Interviewer: The target is a DUF721 domain-containing protein from Candidatus Yanofskybacteria, possibly a single domain of it: MFKNTTGFFLRKRKSIEDELSMKLKIDEVFARFVKEEVLKKTDLDYHLSYTINKGIIKIELDNKLIAQEIALKIRILENELRNEGIIFRKLLI

The starting binder is a 122-residue nanobody, numbered sequentially rather than by an antibody scheme: QVQLQESGGGLVQAGGSLRLSCAKSGRTSSSYSMGWFRQAPGKEREFVAAISRDGDYTNYADSVKGRFTILRDKGMNTAYLQMNSLEPEDTAVYYCAAMPILSEYLFYVLFWGQGTQVTVSS

How does it sit?

Designer: Every structure and binding outcome here is computed, and none is measured. The binder docks through CDR3, where Phe107 and Val109 form backbone hydrogen bonds with target Ile87 and Gly85. Binder Pro100, Tyr105, Leu106 and Tyr108 rest against a surface formed by the target's helix around Met22 and its loop around Ile87. Each step mutates the template, meaning the best design so far.

Interviewer: Binder Leu110, in CDR3, has no consistent target contact. Is L110D likely to reinforce the interaction?

Designer: No, likely undermined, and severely. No reliable docking emerges. Perhaps the leucine supports the loop through hydrophobic packing that a charged aspartate cannot supply.

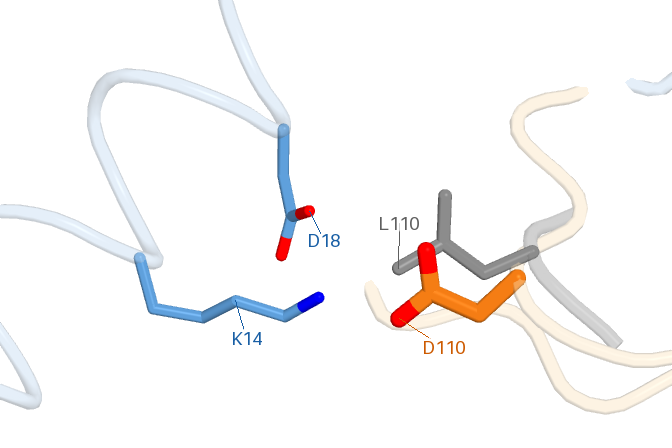
L110D overlaid on the template's pose, with the old side chain gray, the new one orange, and target Lys14 and Asp18 blue. Throughout, dashed lines are the polar contacts of just the one model drawn; the text goes by what most predictions agree on, which may be fewer bonds.

Interviewer: Binder Tyr108 lies against target Ser21, Met22 and Ile86. Does Y108H tighten or loosen binding?

Designer: Loosens it greatly, by the prediction, leaving the placement uncertain. The smaller, more polar histidine probably covers this largely hydrophobic patch poorly.

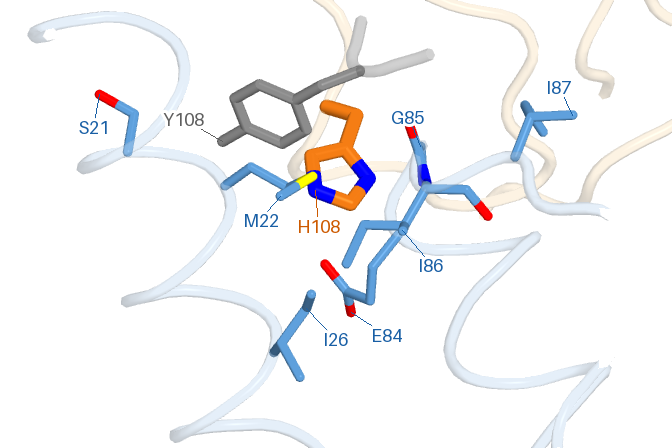
Y108H overlaid on the template's pose, with target Ser21, Met22 and Ile86.

Interviewer: Does M99V, at a CDR3 position without regular target contact, damage the interface?

Designer: Yes, predicted binding suffers, and the pose becomes doubtful. The contacts don't explain why.

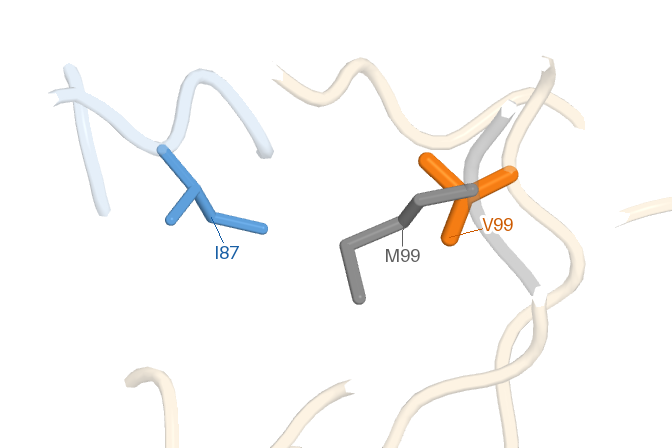
M99V with target Ile87.

Interviewer: Neither Asn59 in CDR2 nor Glu104 in CDR3 consistently touches the target. With N59D+E104D as the only difference, would binding stay the same?

Designer: No, it is expected to drop sharply, with no dependable docking. Neither mutation can be blamed individually.

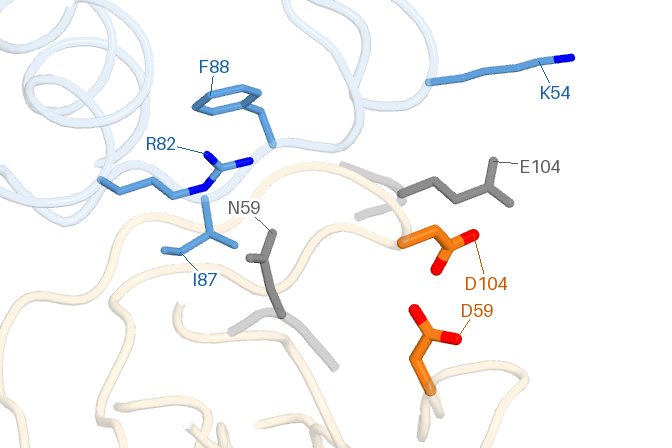
N59D+E104D with target Lys54, Arg82, Ile87 and Phe88.

Interviewer: I need a binder at least as good as the template. Does Y105E, replacing the ring against target Arg89, clear that bar?

Designer: No, it is predicted to fall short, without a settled pose. Glutamate could pair with arginine in principle, but the ring's broad surface seems more useful.

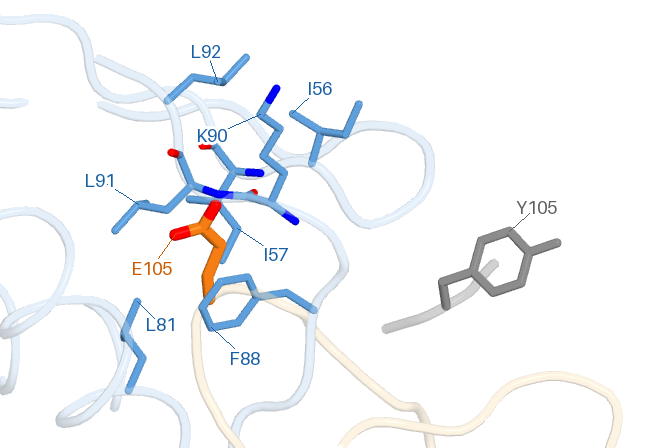
Y105E overlaid on the template's pose, with target Phe88, Lys90 and Leu91.

Interviewer: Binder Phe107 leans on target Ile87, and it and Val109 supply the backbone hydrogen bonds. Is F107Y+V109L likely to reinforce the interaction?

Designer: No, the modelled interaction is badly undermined, with no clear placement. Either mutation might disturb the backbone pairing.

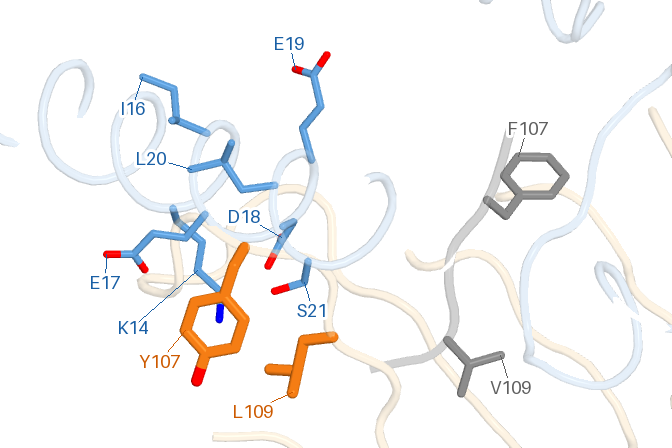
F107Y+V109L overlaid on the template's pose, with target Lys14, Asp18 and Ser21.

Interviewer: Back at binder Tyr105, beside target Arg89, does Y105D tighten or loosen binding?

Designer: Predicted binding is much looser, and the docking is unreliable. Both acidic replacements lose, suggesting that opposite charge cannot substitute for the ring's packing.

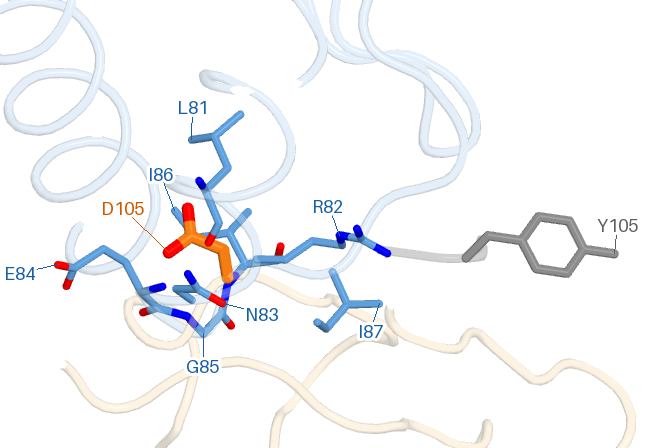
Y105D overlaid on the template's pose, with target Arg82, Glu84 and Ile87.

Interviewer: Does F107A, removing the binder's ring from target Ile87, damage the interface?

Designer: Yes, computed binding suffers heavily, and no convincing pose remains. Alanine can still make backbone hydrogen bonds, so side-chain packing probably helps hold them in place.

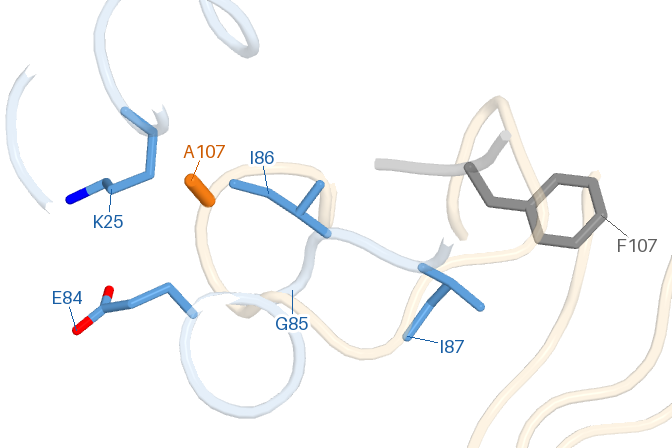
F107A overlaid on the template's pose, with target Gly85, Ile86 and Ile87.

Interviewer: Binder Asn59 has no regular target partner. With N59R alone, would binding stay the same?

Designer: No, it is predicted to fall steeply, with uncertain docking. No lost direct contact at that position accounts for this. The starting design remains the template.

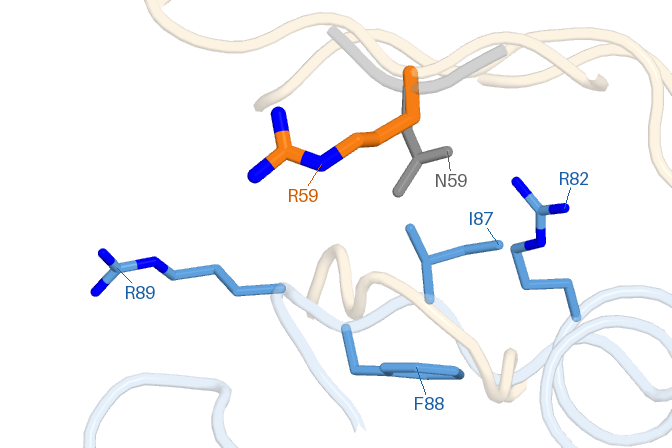
N59R overlaid on the template's pose, with target Arg82, Ile87 and Arg89.

Interviewer: In CDR3, Leu102 lacks a lasting contact, while Phe107 holds target Ile87. Does L102I+F107M at least match the template?

Designer: Yes, it surpasses it in the prediction and becomes the template. Met107 keeps the hydrogen bond and packing with target Ile87, while Ile102 still lacks a regular partner. Binder Ser30 now meets target Lys14, and framework Phe37 meets target Ile87. Flexible methionine may allow closer seating, but the credit belongs to the pair.

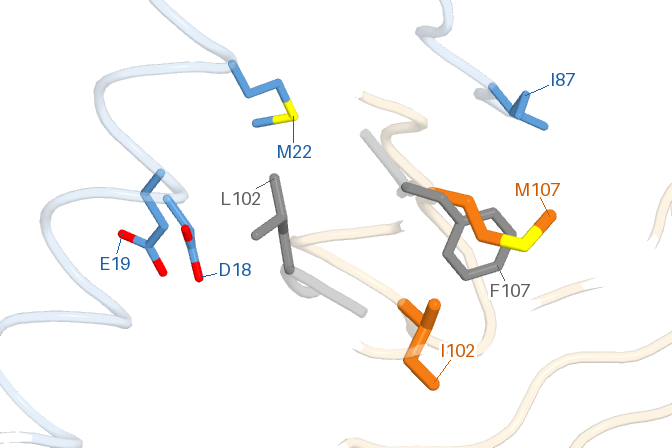
L102I+F107M with target Asp18, Glu19, Met22 and Ile87.

Interviewer: Binder Leu106 nestles against target Met22 and Phe88. Is L106V likely to reinforce the interaction?

Designer: No, it is expected to undermine it. Valine touches Met22 but loses Phe88, probably because it is too short. Binder Ser30 also leaves target Lys14.

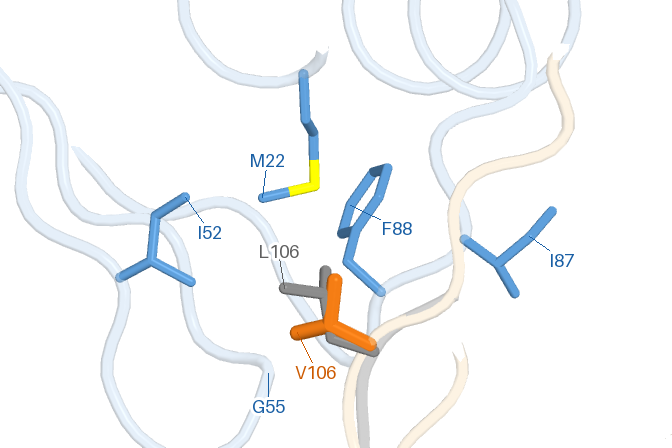
L106V with target Met22, Ile52 and Phe88.

Interviewer: Binder Met107 touches and hydrogen-bonds to target Ile87. With M107L, is binding tightened or loosened?

Designer: Loosened, as modelled. Both interactions survive, but binder Ser30 loses target Lys14. Branched leucine may shift how the binder sits.

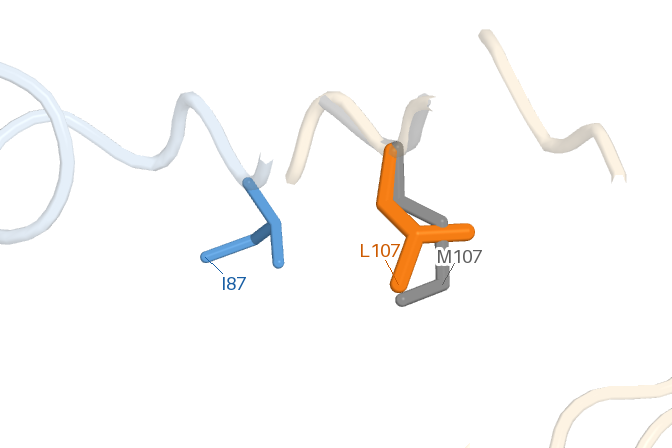
M107L with target Ile87.

Interviewer: Binder Val109 pairs its backbone with target Gly85. Does V109L by itself damage the interface?

Designer: Yes, predicted binding suffers greatly, with no trustworthy pose. Compact valine favors an extended backbone, which may suit this pairing. That could also explain the F107Y+V109L result, leaving tyrosine's effect unknown.

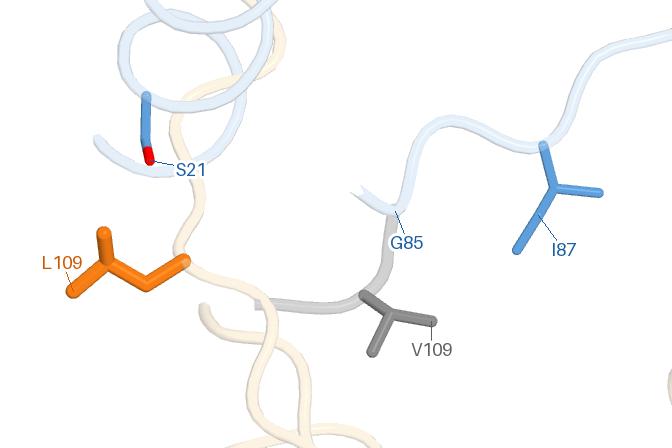
V109L overlaid on the template's pose, with target Ser21, Gly85 and Ile87.

Interviewer: In this template, CDR3's Ile101 touches target Asp18, Glu19 and Met22, and binder Tyr108 adds a hydrogen bond with target Ser21 to its packing. Would I101V+Y108L leave binding the same?

Designer: No, computed binding decreases. Val101 misses Glu19, and Leu108 lacks the hydrogen bond, though it additionally reaches target Lys25 and Gly85. Binder Ser30 and Pro100 lose target Lys14 and Asp18, respectively. The losses apparently outweigh the gains, and either mutation could be responsible.

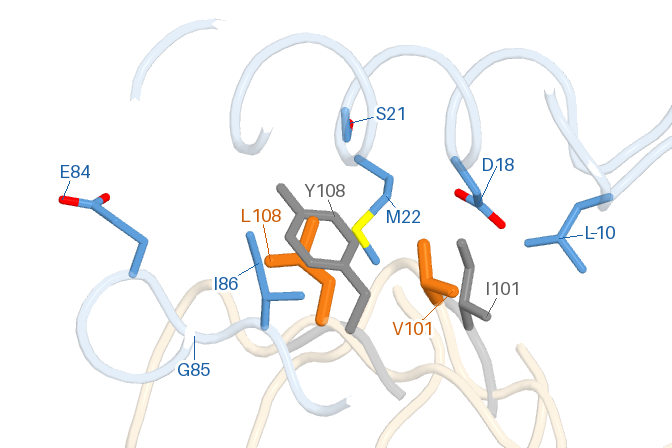
I101V+Y108L with target Asp18, Ser21, Met22 and Ile86.

Interviewer: L106F enlarges the binder's side chain against target Met22 and Phe88. Does it clear the template's bar?

Designer: No, it is predicted to fall far short, with no well-defined placement. Since valine also loses, this site probably selects for leucine's size and shape.

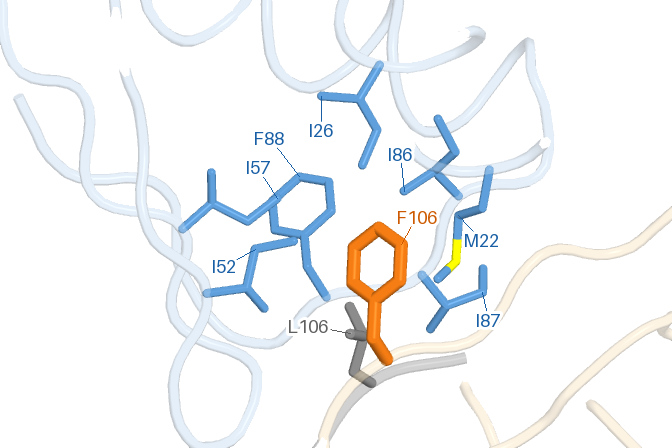
L106F with target Met22, Ile52 and Phe88.

Interviewer: Ser31, in CDR1, makes no persistent target contact. Is S31D likely to reinforce the interaction?

Designer: Yes, the predicted interaction is reinforced, and S31D joins the template. Asp31 only grazes target Lys14, which binder Ser30 no longer touches. Attraction between opposite charges may help, though so faint a contact is thin evidence.

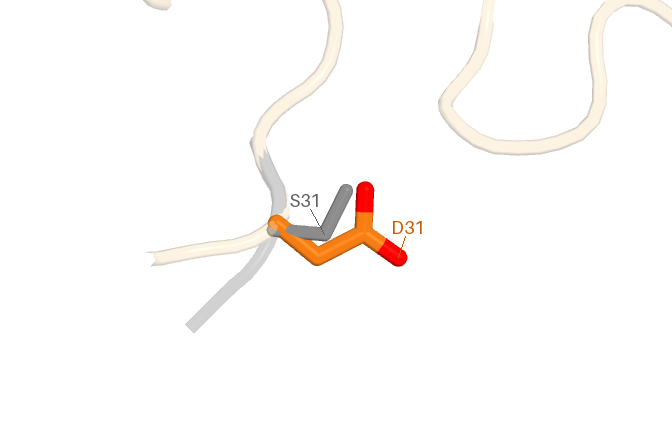
S31D, with no target residue near enough to draw.

Interviewer: Binder Pro100 rests on target Asp18. Does P100L tighten or loosen binding?

Designer: It tightens predicted binding greatly and is carried forward. Leu100 keeps that contact, and binder Ile102 now lies against target Asp18, Glu19 and Met22, while binder Ile101 releases Asp18 and Met22. Removing proline's backbone constraint probably lets the loop settle differently along the helix.

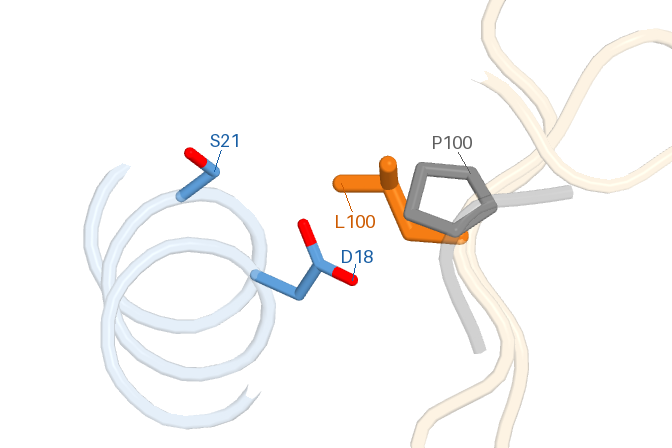
P100L with target Asp18 and Ser21.

Interviewer: Which design comes out best overall?

Designer: The one carrying S31D+P100L+L102I+F107M, which has a confidently modelled interface and is predicted to bind far better than the start: QVQLQESGGGLVQAGGSLRLSCAKSGRTSSDYSMGWFRQAPGKEREFVAAISRDGDYTNYADSVKGRFTILRDKGMNTAYLQMNSLEPEDTAVYYCAAMLIISEYLMYVLFWGQGTQVTVSS

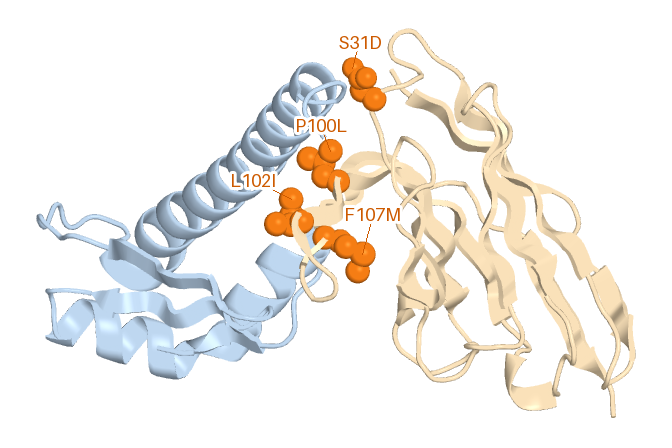
The final complex, with the target pale blue, the binder pale orange and the mutated side chains as orange spheres.

Interviewer: What does this target want from a binder?

Designer: The predictions favor a largely hydrophobic CDR3 that pairs with the target's loop and covers the neighboring helix. Binder Met107 and Val109 hydrogen-bond to the backbone of target Ile87 and Gly85, and both join framework Phe37 around Ile87. Binder Leu106 fits against target Met22, Ile52 and Phe88. Broad rings suit the flanks, with binder Tyr105 on target Lys54 and Arg89, and binder Tyr108 across target Ser21, Met22, Lys25, Gly85 and Ile86.

Along the helix, they favor leucine over proline at binder position 100, with Ile102 packing alongside. Aspartate is preferred to serine at binder position 31. CDR2's Arg53 forms a salt bridge with target Asp18, although it sits near the like-charged target Lys14 and no step tests it.

They disfavor resizing binder Leu106, lengthening Val109, acids at 105 or 110, alanine or leucine at 107, and histidine at 108. Binder Asn59 and Met99 also seem best retained, since a residue can matter to predicted binding without consistently touching the target.